# Substitutions in a minibinder against a DUF1850 protein

The target is a DUF1850 domain-containing protein from Bacillaceae.

Target sequence: MQIYLPYNDTVFWEEKIQPHDTFYHEYLHSVELSPVREYFTVDEEFRMIATESWTKSFGAGLPYETKDHFEIVDGFFVIQDHRELEYLNILPSHLYPHSFYFGEESIDLSGELSGERIRIQVVHHE

Starting binder sequence: SREEDLRRYDRLNSELLELYLRSPEMTREEVDEAKAKILEGLDRFFGEDERNDPGYVEAVQVLAEIRRRKQ

The predicted pose of the binder on its target:
């Protein structure tokens, strides 16, 4: 799994990932100014699947198609999802905290990559 | 450049926040017009393959909520 900079053609960070491994990122919602978490897994075909969204507010930042079906965990609204994606695009800003987590790894995206258009992606290596 | 892109992004977010705060005092037609302008800016800033970005998704969701409130 990689944090890739498509505009620079640079791999910033890379680690091995297996099917059913999970990762997430957390960022500050720029309107609500509250934390948002998005959880992902990798399937048996090494596809990225968005699985959960955690928010403090039901307004901006919640997936609209599933907002009637949620749980409350530790003060968060938790919405289950199953959305396949090829990669996740992020433009981190030093104005809004944004961190990435995989296993024991944590990366301060807003601190290290502010203003860089990045992709979080799973690639197959030979 | 990084600084120019970040400045453009910050401007879009400022326009969105302003619309969010002003929308209760605006007409539905004024909201629809401002929404269309912000969406045009977002679509120019985020290419089609970049629109799963949390900043884009968040902005679209906020715009939808603003419109829904004007019913």
């Amino acid at each position: 799994m990689q944090i890739y900079l498509p505009y620079n053609d640079t791999v910033f960070w890379e680690e091995k990932i297996q099917p059913h491994d999970t990762f997430y990122h957390e960022y500050l919602h720029s309107v609500e100014l509250s934390p948002v978490r998005e959880y992902f897994t990798v399937d048996e075909e090494f596809r990225m699947i968005a699985t959960e969204s955690w928010t403090k507010s039901f307004g901006a930042g919640l997936p609209y198609e599933t907002k009637d079906h949620f749980e409350i965990v530790d003060g968060f609204f938790v919405i289950q999802d199953h959305r396949e994606l090829e990669y996740l695009n992020i433009l981190p800003s030093h104005l809004y905290p944004h961190s990435f987590y995989f296993g024991e790894e944590s990366i301060d995206l807003s601190g290290e990559l502010s203003g860089e258009r990045i992709r979080i992606q799973v690639v197959h290596h030979e | 450049s990084r600084e120019e892109d970040l400045r453009r992004y910050d401007r879009l977010n400022s326009e969105l926040l302003e619309l969010y705060l002003r929308s209760p005092e605006m007409t539905r037609e004024e909201v629809d017009e401002a929404k269309a302008k912000i969406l045009e800016g977002l679509d120019r800033f985020f290419g089609e393959d970049e629109r799963n970005d949390p900043g884009y998704v968040e902005a679209v969701q906020v715009l939808a909520e603003i419109r829904r409130r004007k019913q």

All structures and effects on binding described here are computed predictions, not measurements.

## Variant 1: N13E

N13, in the binder's first helix, only grazes target S30. With glutamate here, the design ranks better and becomes the parent sequence. E13 stays at the fringe of S30, while binder R2 moves from target G115 and E116 toward Y7 and R117, and binder L6 meets target L91. The local contacts do not explain the gain.

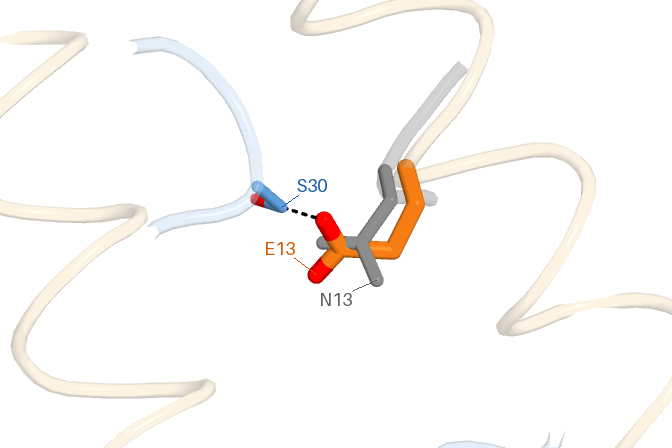
N13E beside target S30, with the old side chain in gray, the new one in orange and target residues in blue. Each close-up shows one of several predicted models, with close polar atoms joined by dashes; the text follows the consensus of the predictions, so the two can differ.

## Variant 2: Q61E and E65Q

Both positions lie in the binder's third helix, where Q61 touches target G61 and E65 rests against target A60 and G61. The modelled interaction gets weaker, so the parent sequence stays. E61 contacts target L62 and P63, hydrogen bonding to the L62 backbone, and Q65 keeps only A60. Binder Y20 and V62 both lose A60, suggesting a looser fit along this target loop.

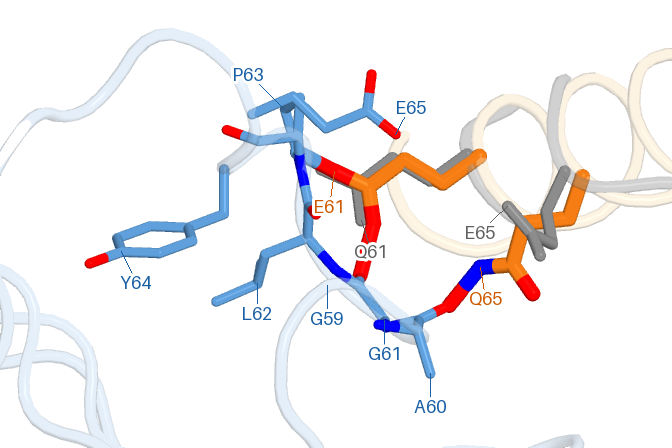
Q61E and E65Q beside the target segment from G59 to Y64.

## Variant 3: R2Y and D53S

R2, in helix 1, lies against target Y7 and near the like charge of R117. D53, in the loop before helix 3, contacts target N89 and I90, hydrogen bonds to the L91 backbone and forms a salt bridge with R117. The pair is predicted to be very harmful and is dropped. The binder has no reliable placement, and either substitution could be responsible.

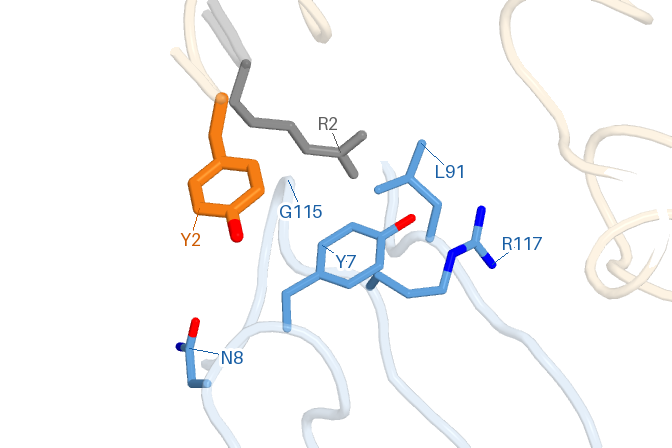
R2Y, overlaid on the parent's pose, near target Y7, L91, G115 and R117.

## Variant 4: D53S and E58Q

Serine again replaces D53 beside target N89 to L91. E58, in helix 3, touches target H29 and hydrogen bonds to both the side chain and backbone of S30. This variant ranks far worse, with no dependable binding geometry, and is discarded. Both substitutions remove a carboxylate from a hydrogen-bonding site, a plausible cause, though their effects cannot be separated.

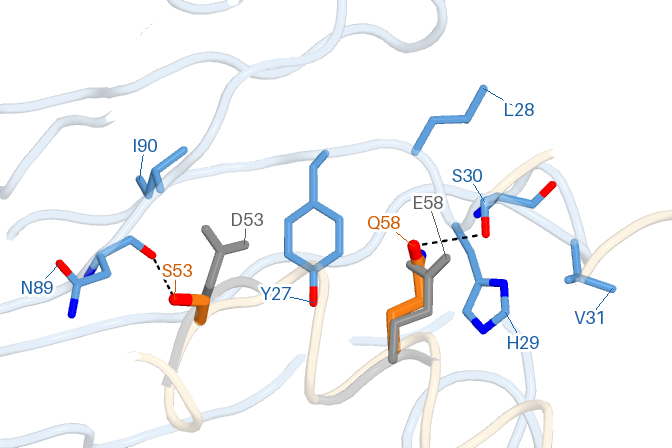
D53S and E58Q near target H29, S30, N89 and I90.

## Variant 5: L6T

L6, in helix 1, makes a hydrophobic contact with target L91. Threonine is expected to reduce affinity sharply, so leucine stays. The model no longer settles on a bound arrangement. A shorter, more polar side chain may cover L91 poorly in this parent sequence.

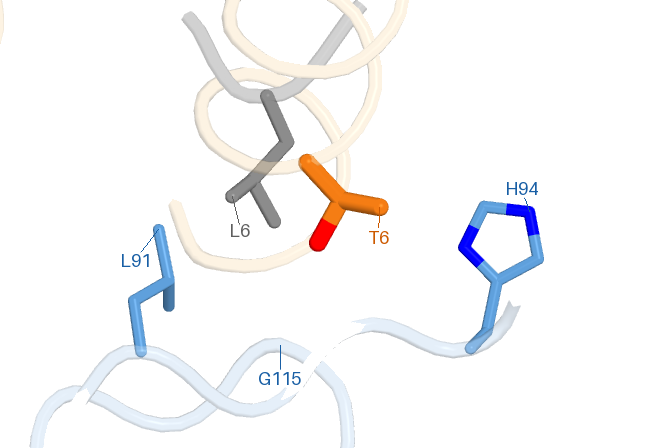
L6T near target L91, H94 and G115.

## Variant 6: P54A and Q61K

P54 starts helix 3 and sits against target Y27, while Q61 touches target G61. The variant ranks much worse and is not kept. Its position on the target is uncertain. Alanine gives up a rigid ring that can stack on tyrosine, and lysine adds a positive charge; either might matter.

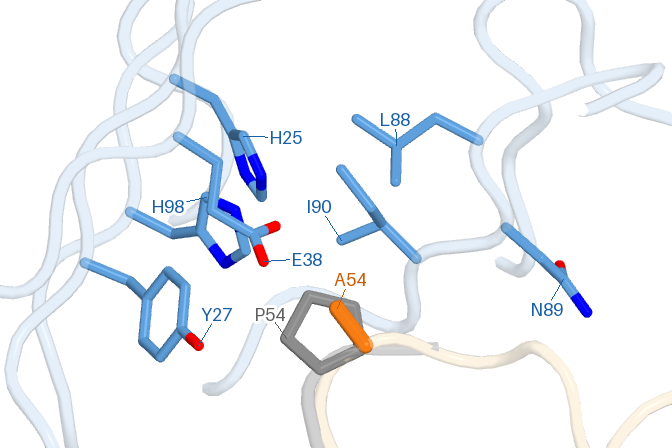
P54A among target H25, Y27, L88 and I90.

## Variant 7: L17V and D53N

L17, in helix 1, makes only glancing contact with target V31, and D53 lies between target N89 to L91 and R117. Together the substitutions are predicted to be strongly harmful and are set aside. No trustworthy complex emerges. Asparagine keeps the size of aspartate but loses its charge, while the β-branched valine is less suited to a helix than leucine, so the cause remains open.

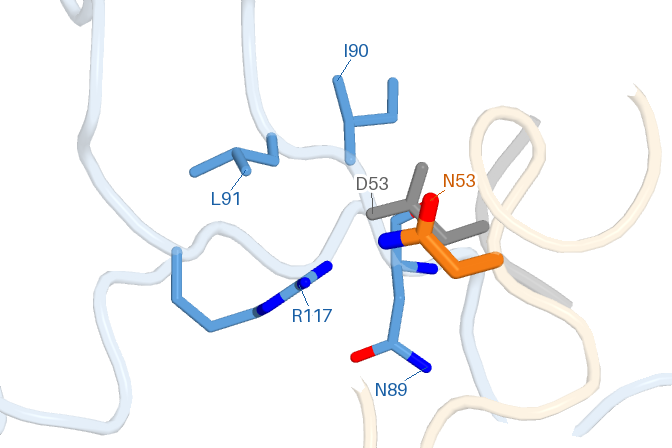
D53N, superimposed on the parent's pose, with target N89, I90, L91 and R117.

## Variant 8: R2Y

This time only R2, next to target Y7 and R117, is replaced. The modelled interaction gets much weaker, and arginine is retained. Y2 still touches Y7 and hydrogen bonds to the target G115 backbone. Farther away, binder Y20 and V62 lose target A60, and binder V57 and Q61 form new contacts with that loop. Tyrosine may shift the whole binder unfavorably. It could also account for the poor ranking of variant 3 without any contribution from D53S.

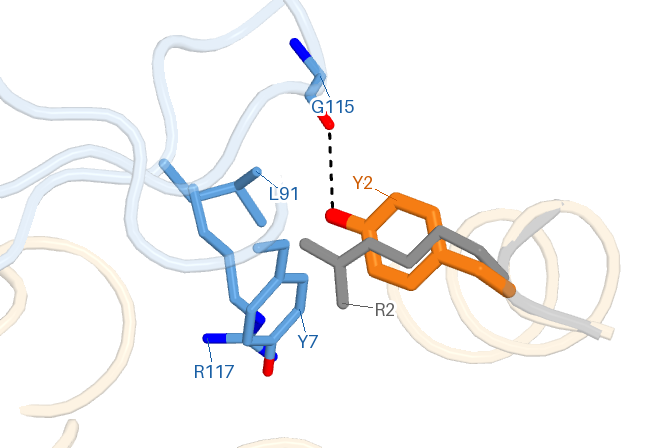
R2Y near target Y7, L91, G115 and R117.

## Variant 9: D10E

D10, in helix 1, brushes target H94. Lengthening it to glutamate is predicted to be harmless but brings no gain, so the parent sequence is unchanged. E10 remains peripheral to H94. Binder R2 regains a salt bridge to target E116 while binder D53 loses its bridge to R117, and these shifts may offset each other.

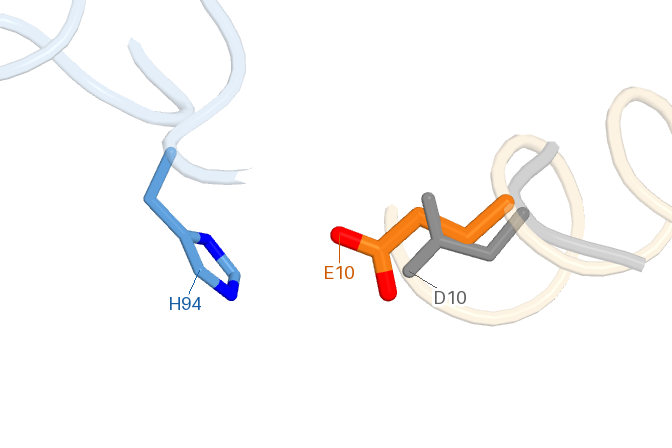
D10E beside target H94.

## Variant 10: V62L and E65A

In helix 3, V62 fits against target V31 and A60, and E65 against A60 and G61. The pair is expected to reduce affinity greatly and is rejected. L62 retains only V31, A65 has no consistent partner, and binder Y20 loses A60. Leucine may be too bulky for this spot, or alanine too short to reach the loop.

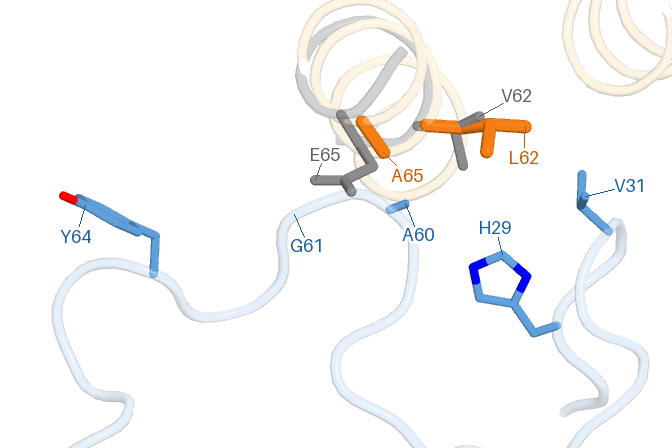
V62L and E65A near target V31, A60 and G61.

## Variant 11: R2V and D53M

Hydrophobic residues replace R2, beside target Y7, and D53, which bonds to target L91 and R117. The result ranks far below the parent sequence, which stays. The model cannot place this binder with confidence. Neither new side chain can reproduce the polar interactions of the old one, but the loss cannot be assigned to one position.

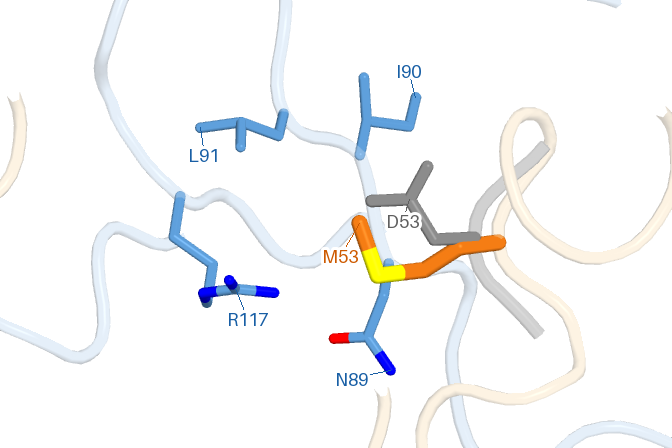
D53M near target N89, I90, L91 and R117.

## Variant 12: D10E and F46Y

D10 lies at the edge of target H94, and F46, in the loop after helix 2, at the edge of target R117. This combination is predicted to be helpful and becomes the parent sequence. E10 now reaches target L95, while Y46 still only skims R117. Binder R2 leaves target Y7 and R117 for G115, E116 and the S114 backbone, and binder L6 loses target L91.

Since D10E alone was neutral, F46Y appears to contribute, either alone or together with E10. Its sparse contacts do not show how.

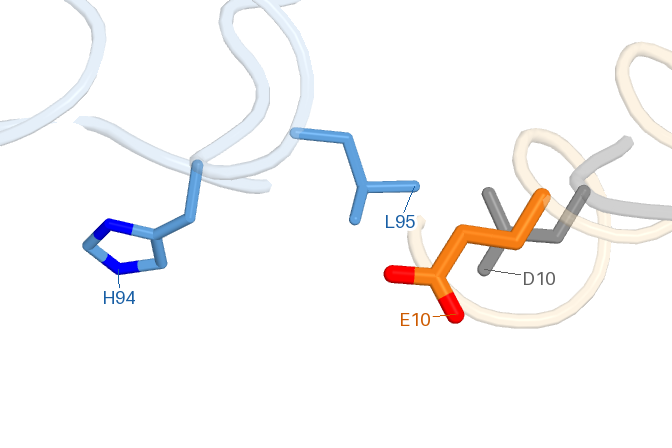
D10E near target H94 and L95.

## Variant 13: Q61E

Q61, which touches target G61, is now substituted by itself. The ranking is essentially unchanged, and the variant is not adopted. E61 keeps the same contact, and binder R2 adds a hydrogen bond to the target E112 backbone. The position seems to accept either an amide or a carboxylate.

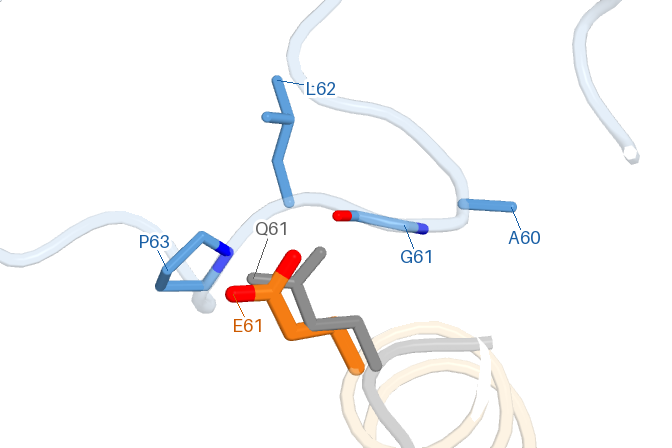
Q61E beside target A60, G61, L62 and P63.

## Variant 14: E65Q

The other half of variant 2 replaces E65, which rests on target A60 and G61. The modelled interaction becomes far weaker, so glutamate stays. Q65 leaves those residues and only just reaches target E32; binder Y20 loses target A60, and binder E50 loses its packing with target Y7. The two side chains are similar in size, so the carboxylate probably matters, although no salt bridge explains why. This also points to E65Q as the likelier culprit in variant 2.

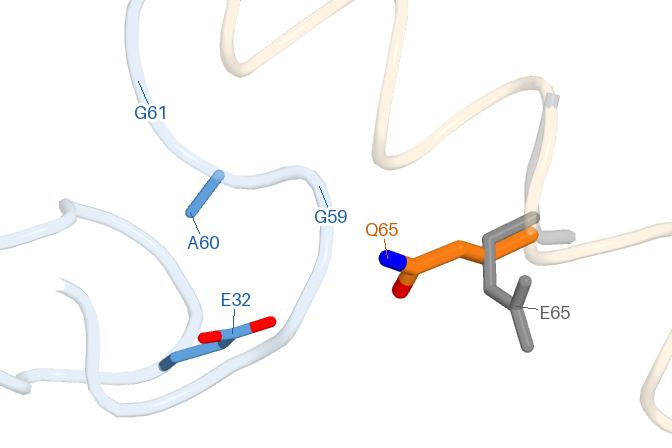
E65Q near target E32, G59, A60 and G61.

## Variant 15: R2Y and D53S

This pair returns in the current parent sequence. Here R2 contacts target G115, hydrogen bonds to the S114 backbone and forms a salt bridge with E116, while D53 engages target N89 to L91 without bridging to R117. Again the pair is predicted to be very harmful and is dropped. The binding mode is unresolved. Tyrosine cannot replace the salt bridge, and serine may be too short for the L91 backbone bond.

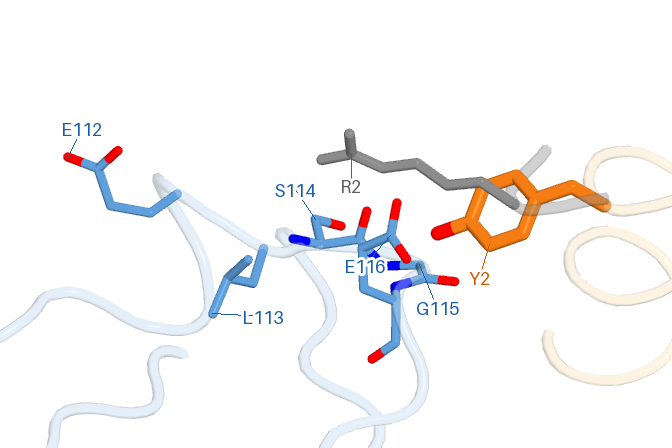
R2Y, laid over the parent's pose, beside target E112 to E116.

## Variant 16: K35R and Q61E

K35, in helix 2, has no persistent target contact, and Q61 touches target G61. The variant ranks about level with the parent sequence, which is kept. R35 also stays off the interface, and E61 makes only slight contact with G61. Binder Y20 loses target A60 here too, so that loss alone seems insufficient to explain the earlier setbacks.

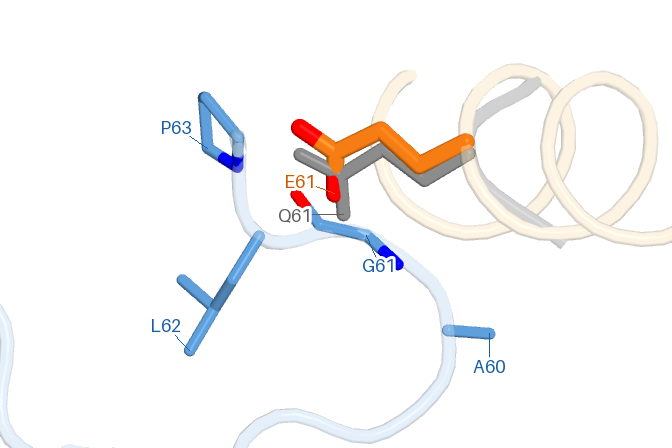
Q61E near target A60 to P63.

## Variant 17: L6T and E13N

L6 now lies against target S93 and G115, and E13 hydrogen bonds to target S30. The pair is predicted to be harmless, with no advantage, and is not carried forward. T6 only grazes G115, whereas N13 hydrogen bonds to both target S30 and Y96 and rests against Y96. The contrast with variant 5 suggests that context matters: N13 may compensate, or leucine may matter less once it no longer covers target L91.

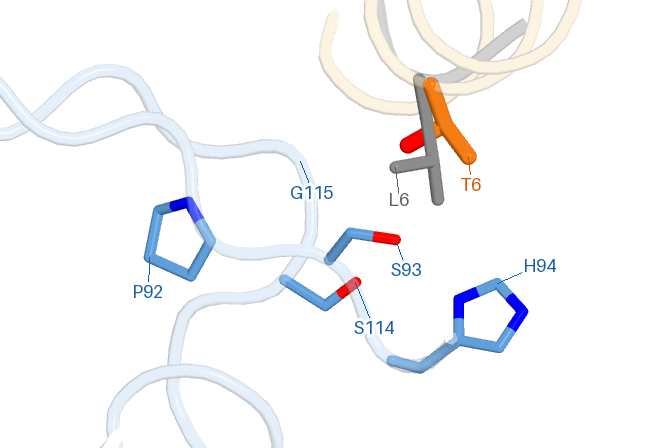
L6T near target S93, H94, S114 and G115.

## Variant 18: R2Q and E10Q

Glutamine replaces both R2, the partner of target S114 to E116, and E10, which touches target L95. A large drop in affinity is expected, and the parent sequence stands. The model gives no convincing placement. Losing the salt bridge to E116 is a plausible cause, but E10Q may contribute.

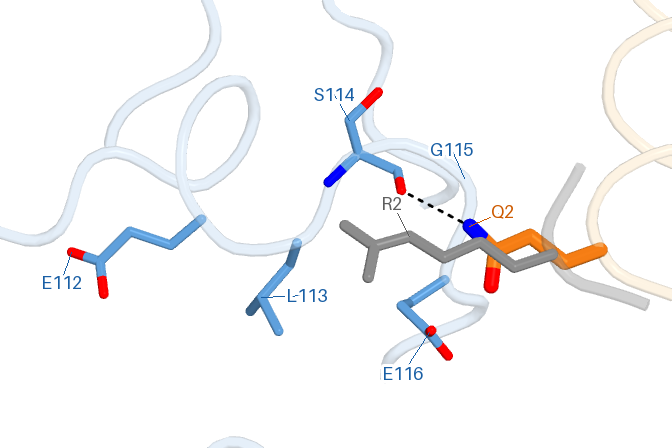
R2Q beside target E112 to E116.

## Variant 19: E10W and D53H

Aromatic rings replace E10, next to target L95, and D53, next to target N89 to L91. This variant ranks far worse and is discarded. With no reliable complex to inspect, crowding or lost charge at either site remains only a possible explanation.

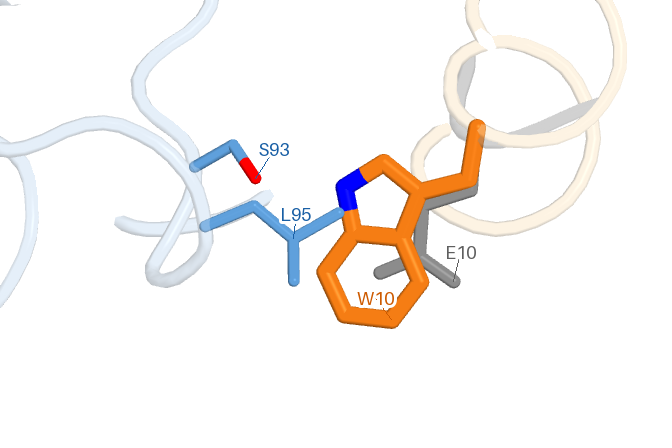
E10W, overlaid on the parent's pose, near target S93 and L95.

## The final design

Variant 12 is the best overall. It carries D10E, N13E and F46Y and ranks far better than the starting binder, with a confidently predicted interface.

Final binder sequence: SREEDLRRYERLESELLELYLRSPEMTREEVDEAKAKILEGLDRFYGEDERNDPGYVEAVQVLAEIRRRKQ

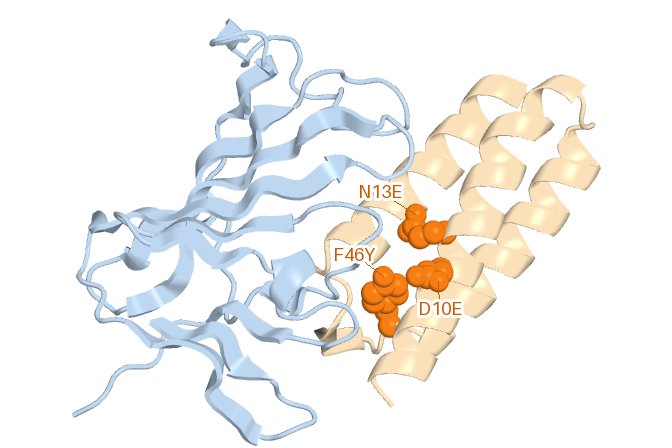
The final complex, with the target in pale blue, the binder in pale orange and the substituted side chains as orange spheres.

## What the target wants from a binder

In helix 1, the predictions favor arginine at position 2, which pairs with target E116 and the neighboring backbone. Every variant replacing it ranks far worse, though only tyrosine was tested alone. Leucine is the safer choice at 6, and glutamate at 10 is favored together with Y46. Position 13 accepts glutamate or, in some contexts, asparagine near target S30.

The center of the modelled interface is acidic and polar. Binder D49 and E50 pair with target R119 and R117, while binder N52 and D53 hydrogen bond to backbone between target Y87 and L91. Binder Y9 and F45 cover target L91. Of these, only D53 was varied; all its replacements fared badly, but always alongside another substitution.

In helix 3, the predictions favor keeping P54 against target Y27, E58 bonded to target S30 and a compact V62 against target V31 and A60, each on evidence from paired substitutions. Position 61 tolerates glutamine or glutamate, but position 65 favors glutamate. The clearest things to avoid are tyrosine at 2 and even the conservative loss of charge at 65.